Client: The target is a putative L-fuculose phosphate aldolase from Streptomyces.

Target sequence: MSGPRPSKEFPLHTAFYQRDAEARAVVHLHSRQATGASCLEPWSDKSALPPLTPYFVMRVGQTPLLPYAPPGDREQAERMRALPFPFRAALLQNHGPVVTGTSVRAAVETVVELEETAALLLALGSSAARLLTAEEARELARRYESPWGD

Starting minibinder: MSEEEREREELEEALRYFFKLVRLFPGEDIELSQRPDNGKHIRLVLTNNGNGKATLRLYIFSEDEEGEEEIELLEEEEVDLEELEEEAQ

Predicted starting complex, target first:
């Protein structure tokens, strides 16, 4: 007897643990700003959000957008697991974020920063914005050991 | 304190930390889990019920030999959301 079932995104927690031996915790949040960002065209193949701030690059890193799937779709989790580049956070298209961390506190910090970055992106709307350059983002990622690039 | 109780306390601490930084809106939930031990892991879920109350649920997850997930609800508690947010201050 298992009682009420948690969200259908359980396979995404497992997928993170399977793909990253250093992952100690996963957080999934149905948050307004990150969900809103998940409804936009992704900035690149590897990240739904652009390198808008140093804190996004340092604390979150590249955040792939997983194409829309109905609740409970196991193929979405498999697609995330199989992505050939590093990340600690992903956005589920039209849904919200799932993040991992080396501790549960670290994962919470990551999902909060992701929500804040999404809020900034949505607030800018179609305004032209200066993004961190590829070199600036790569330098931060190397220094802070966050996932960016290959 | 048992290992399960320690893990639960770590998740609850992280949840209090979350509330220091952000709010959970009506109908929203947050799910937190830790890496499985012996094929089992716990998951804490907090749902804002939208009536000033929230429901805190603790699950244990495991897989059988065939890879089928087994899910058990261990605890469920309704809490006053305002009190929970005040404890995070």
């Amino acid at each position: 007897m298992s009682g009420p079932r948690p969200s259908k995104e359980f396979p995404l927690h497992t997928a993170f643990y399977q793909r990253d031996a250093e992952a100690r915790a996963v957080v999934h949040l149905h948050s307004r700003q990150a969900t809103g960002a998940s409804c936009l065209e992704p900035w690149s193949d590897k990240s739904a959000l652009p390198p808008l701030t140093p804190y996004f690059v340092m604390r979150v890193g590249q955040t792939p957008l997983l194409p829309y799937a109905p609740p409970g779709d196991r193929e979405q989790a498999e697609r995330m697991r199989a992505l050939p580049f590093p990340f600690r956070a992903a956005l589920l298209q039209n849904h919200g974020p799932v993040v991992t961390g080396t501790s549960v506190r670290a994962a919470v910090e990551t999902v909060v920063e992701l929500e804040e970055t999404a809020a900034l992106l949505l607030a800018l709307g179609s305004s032209a914005a200066r993004l961190l350059t590829a070199e600036e983002a790569r330098e931060l990622a190397r220094r802070y050991e966050s996932p960016w690039g290959d | 304190m048992s290992e399960e109780e320690r893990e639960r306390e770590e998740l609850e601490e992280a949840l209090r930390y979350f509330f220091k930084l952000v709010r959970l809106f009506p109908g929203e939930d947050i799910e937190l889990s830790q890496r499985p031990d012996n094929g089992k892991h716990i998951r804490l879920v907090l749902t804002n019920n939208g009536n000033g109350k929230a429901t805190l649920r603790l699950y244990i997850f495991s897989e059988d030999e065939e890879g089928e997930e087994e899910i058990e609800l261990l605890e469920e508690e309704e809490v006053d959301l305002e009190e929970l947010e005040e404890e995070a201050q």

Consultant: Every structure and outcome here is a model's prediction, not a measurement.

Client: Is R35L harmful or helpful?

Consultant: Harmful, the prediction suggests. From a binder loop, R35 hydrogen-bonds to the backbone of target Y17, D20, A21 and A23. Leucine still rests against target Y17 and keeps the main-chain bond to target R24, but its hydrocarbon side chain cannot donate hydrogen bonds, which likely explains the loss. R35 stays.

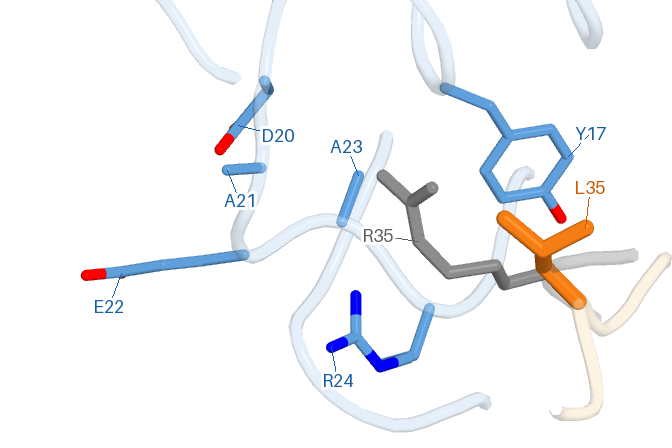
R35L beside target Y17, D20, A21, A23 and R24, with the old side chain gray, the new one orange and target residues blue. Here and below, any dashes link polar atoms that lie close in one sampled model; the description keeps to bonds found in a majority of the models.

Client: Is the R43Y mutant predicted to be the better binder here?

Consultant: No, predicted comparable, so the baseline stands. On the binder's second strand, arginine and tyrosine both lie against target F10 and H13. The ring seems to cover this aromatic patch about as well as arginine does.

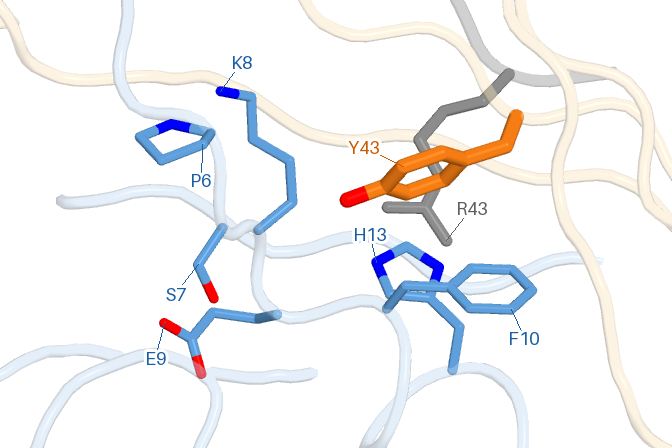
R43Y near target F10 and H13.

Client: Say whether Y17Q in the binder raises binding.

Consultant: It doesn't; it lowers predicted binding. This first-helix tyrosine touches target R105, V108 and E109 and hydrogen-bonds to E109. Glutamine offers only a hydrogen bond to R105, seemingly too little to replace the ring's broad contact. Tyrosine stays.

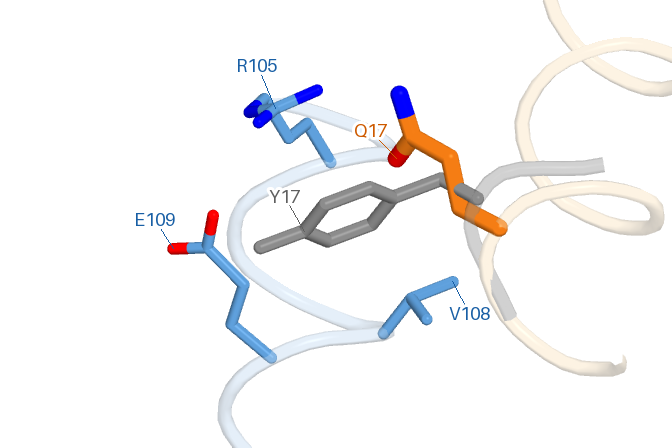
Binder Y17Q with target R105, V108 and E109.

Client: Give a verdict on R35I: tighter, looser, or same binding?

Consultant: Looser, as modelled, so it is dropped. Like leucine, isoleucine keeps the contact with target Y17 and the main-chain bond to target R24 but forfeits arginine's other hydrogen bonds. A differently branched hydrocarbon apparently has the same shortcoming.

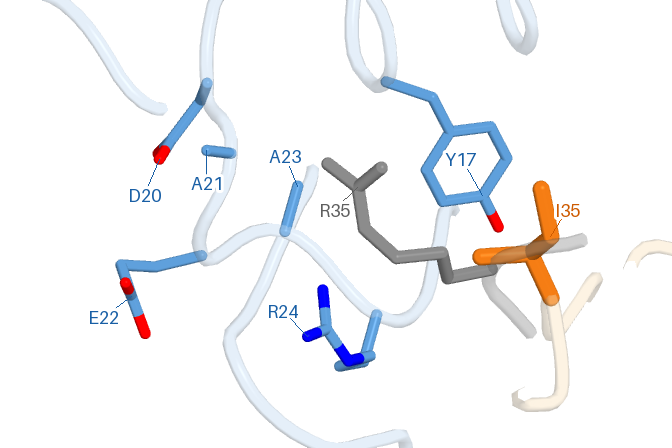
R35I beside target Y17 and D20 through R24.

Client: In the computational model, does L24I tighten or loosen the complex with the target?

Consultant: It loosens the modelled complex greatly, and L24 stays. Neither residue makes lasting contact with the target, so direct contacts don't explain this. Isoleucine branches close to the backbone and may disturb how the first helix sits; elsewhere, binder I30 loses touch with target V27.

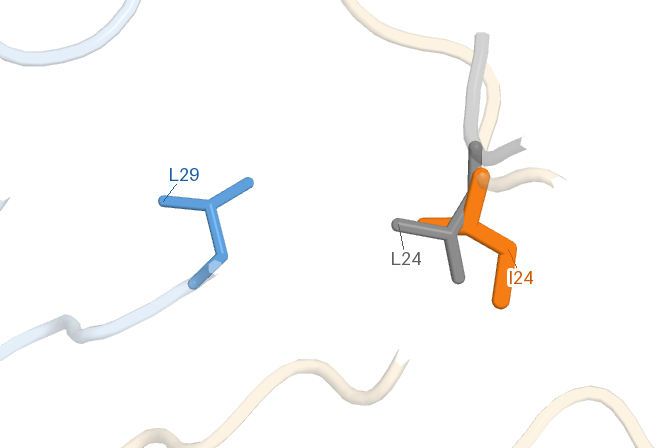
L24I with target L29.

Client: Would you expect L21T to loosen this binder's hold on the target?

Consultant: No, the predicted hold is about the same, and L21 remains. In the first helix, the smaller, more polar threonine keeps leucine's contact with target V112 and also meets target E116. A spot bordering both nonpolar and charged surface may tolerate either.

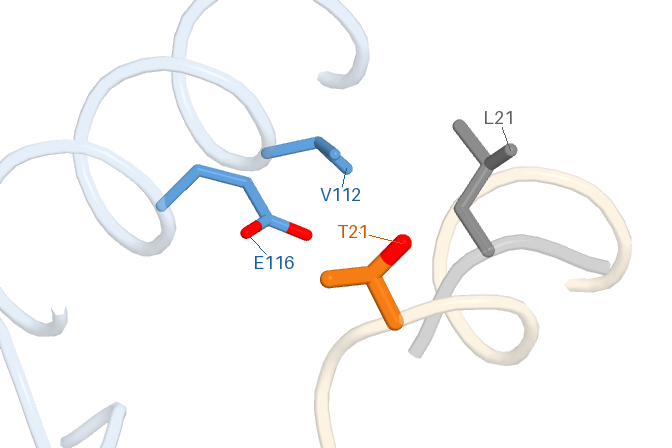
L21T with target V112 and E116.

Client: Is F18H harmful or helpful?

Consultant: Very harmful, by the prediction, so F18 stays. This first-helix phenylalanine nestles against target L29 and V108. Histidine retains only L29, and binder A14 also parts from target V104. The smaller, more polar ring probably suits this hydrophobic surface poorly.

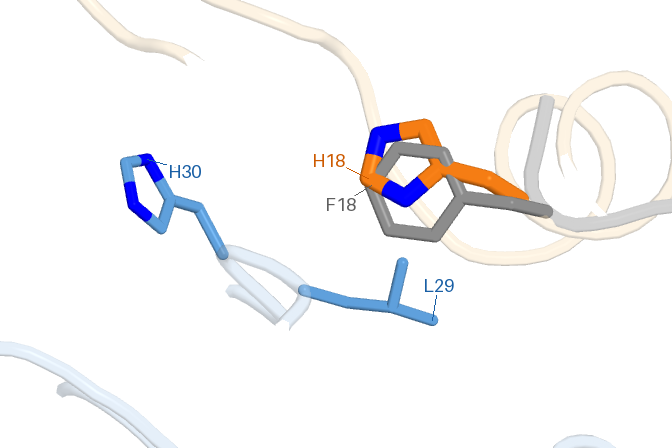
F18H near target L29 and H30, with the old binder laid onto the new pose.

Client: Is the F25M mutant predicted to be the better binder?

Consultant: No, it is predicted to be probably worse, and is set aside. F25, in the loop after the first helix, leans on target R32, whereas methionine finds no steady partner. A flat ring may lie against arginine better than a flexible chain does.

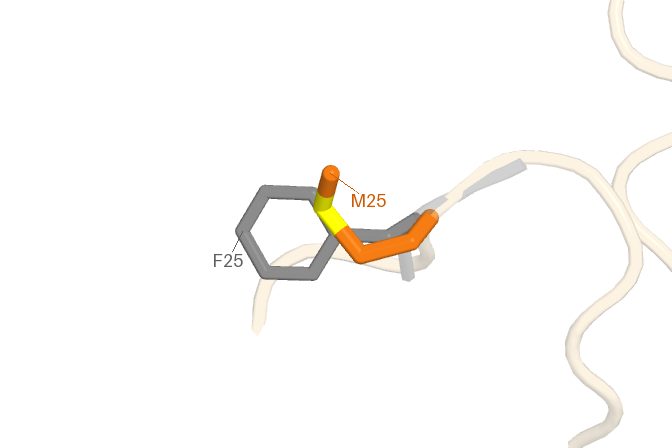
F25M, with the old binder laid onto the new pose and no target residue close enough to draw.

Client: Say whether R35W raises binding.

Consultant: It doesn't; computed binding falls, so R35 stays. Tryptophan touches target Y17 and R24 and keeps the main-chain bond, yet loses arginine's hydrogen bonds to the backbone of target Y17, D20, A21 and A23. Leucine and isoleucine share that loss, suggesting bulk cannot replace those bonds.

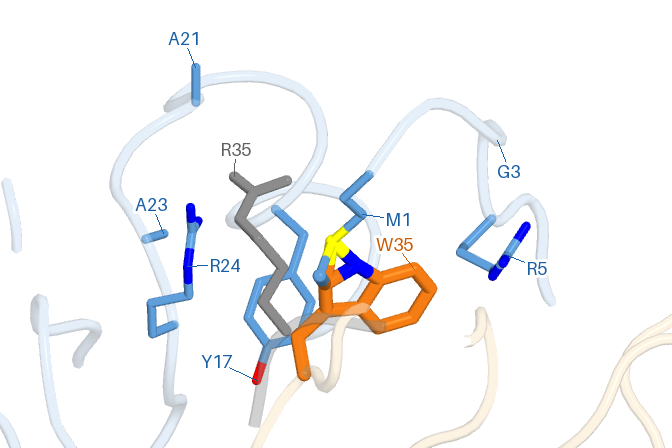
R35W with target Y17, A21, A23 and R24.

Client: Give a verdict on R43M: tighter, looser, or same binding?

Consultant: Tighter, as predicted, and this mutant becomes the baseline. Arginine touches target F10 and H13, while methionine keeps just H13. Elsewhere, binder S33 settles against target H13, binder H41 meets target Y17, and binder D37 forms a salt bridge with target R24. Those last two contacts also appear with R43Y, so neither they nor removing the charge seems sufficient. A slim, flexible, nonpolar chain may simply fit better here.

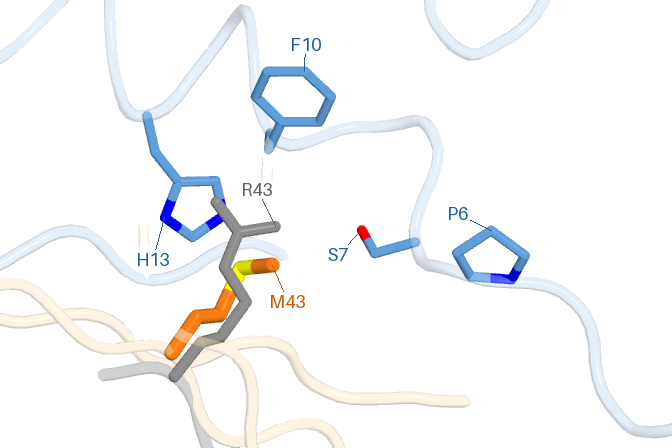
R43M near target F10 and H13.

Client: In the model, does D37E tighten or loosen the complex?

Consultant: Neither; the modelled complex is about as tight, and D37 stays. Glutamate keeps the charge in this binder loop but is longer, and it only grazes target R24 where aspartate forms a salt bridge. That bridge may contribute little, or new contacts, such as binder L73 with target P4, may compensate.

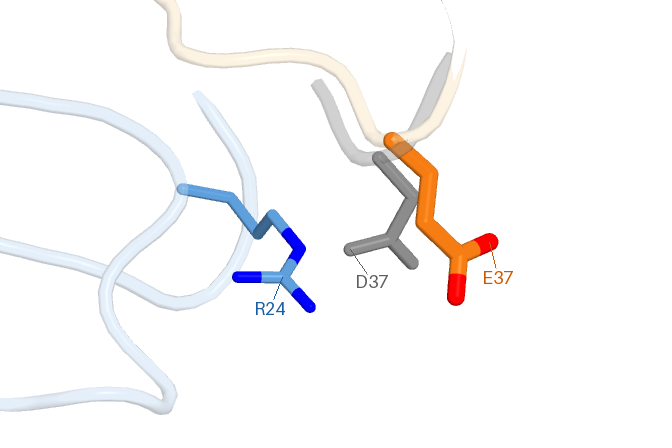
D37E with target R24.

Client: Would you expect I71V to loosen the binder's hold?

Consultant: No, the expected hold is much the same, so I71 remains. On the fourth strand, isoleucine reaches target S7 and F10. Valine, one carbon smaller, keeps only F10, perhaps the more useful partner for a nonpolar side chain.

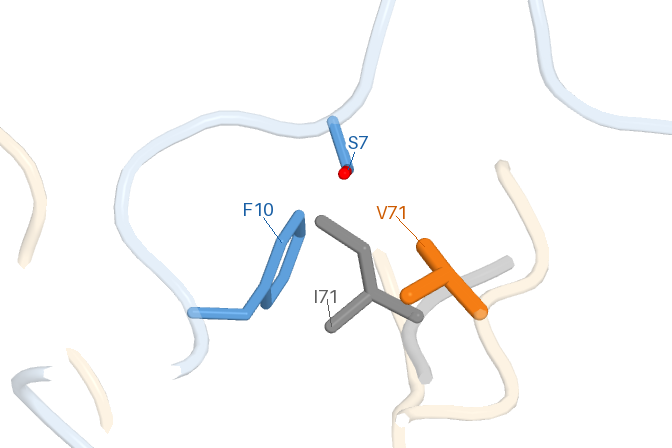
I71V with target S7 and F10.

Client: Is E68D harmful or helpful?

Consultant: Neither, going by the prediction, and the baseline holds. E68, also on the fourth strand, merely brushes target R74, and the shorter aspartate has no lasting contact. With the charge preserved, there seems little to lose.

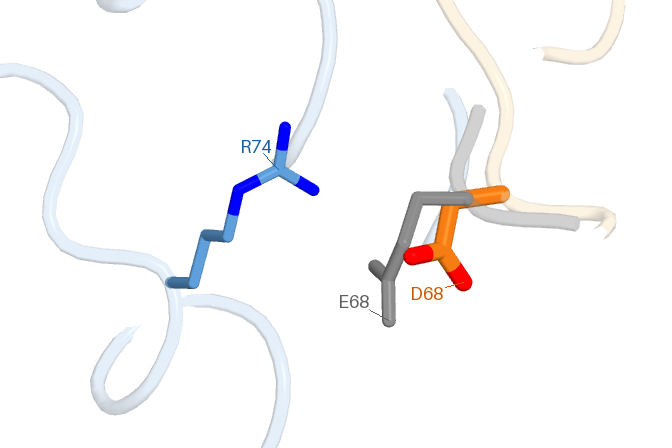
E68D with target R74.

Client: Is the G27F mutant predicted to be the better binder here?

Consultant: Yes, predicted better, and the change joins R43M in the baseline. Neither glycine nor phenylalanine at this loop position steadily touches the target, so the effect looks indirect. Binder L21 gains target V27 and V108, and binder Y17 trades target E109 for V104, while binder L11 and A14 leave V104. Replacing a flexible glycine may reshape the loop and reseat the first helix.

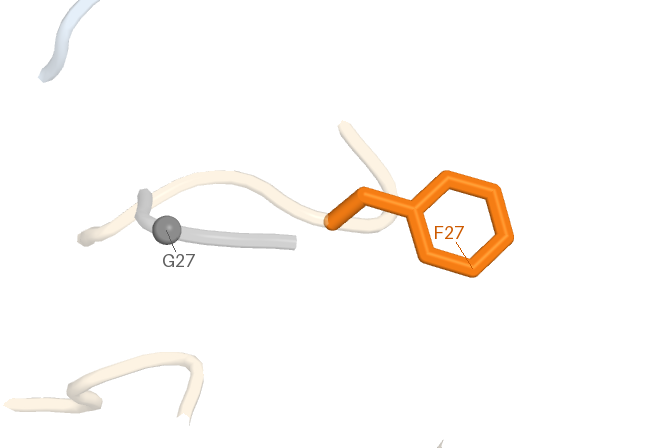
G27F, with the old binder laid onto the new pose and no target residue near enough to show.

Client: Say whether Y17E in the binder raises binding.

Consultant: It doesn't; predicted binding is flat, and tyrosine stays. Glutamate keeps the contacts with target V104 and R105, loses V108, and adds a salt bridge to R105. Charge pairing may repay the lost ring where neutral glutamine cannot, although those mutants come from different baselines.

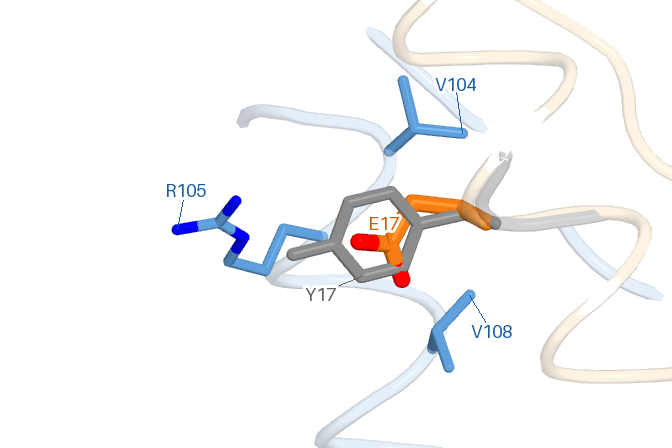
Binder Y17E with target V104, R105 and V108.

Client: Give a verdict on I30M: tighter, looser, or same binding?

Consultant: About the same in the model, so I30 is kept. On the first strand, both side chains rest on target L29, which seems to accept either nonpolar shape.

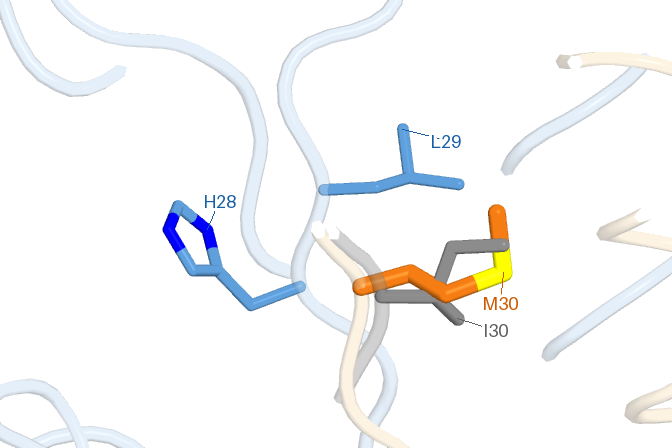
I30M with target H28 and L29.

Client: Which design comes out best overall?

Consultant: The one carrying G27F+R43M. It is predicted to bind far better than the start, with a confidently modelled interface.

Final sequence: MSEEEREREELEEALRYFFKLVRLFPFEDIELSQRPDNGKHIMLVLTNNGNGKATLRLYIFSEDEEGEEEIELLEEEEVDLEELEEEAQ

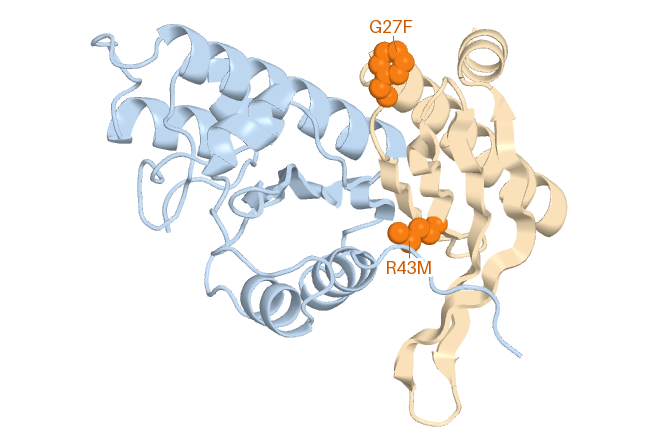
The final complex, with the target pale blue, the binder pale orange and the G27F+R43M side chains as orange spheres.

Client: What does this target want from a binder?

Consultant: The predictions favor an extended stretch in which binder E31, S33 and R35 pair backbones with target H28, V26 and R24. Position 35 does best as arginine, although its side-chain hydrogen bonds are not evident in the final pose. Facing target F10 and H13, methionine at binder 43 is favored over arginine or tyrosine, with binder F61 and I71 also covering F10.

The target's hydrophobic surface around V27, L29, V104 and V108 is met by binder Y17, L21, F25 and I30. The models favor a ring or a negative charge at 17, probably a ring at 25, and phenylalanine over glycine at 27. They tolerate threonine at 21 and conservative changes at 30, 37, 68 and 71, without gain.

Judged on the starting design, the things to avoid are hydrophobic replacements at 35, glutamine at 17, and especially histidine at 18 or isoleucine at 24. Even positions with no steady target contact can matter greatly to predicted binding.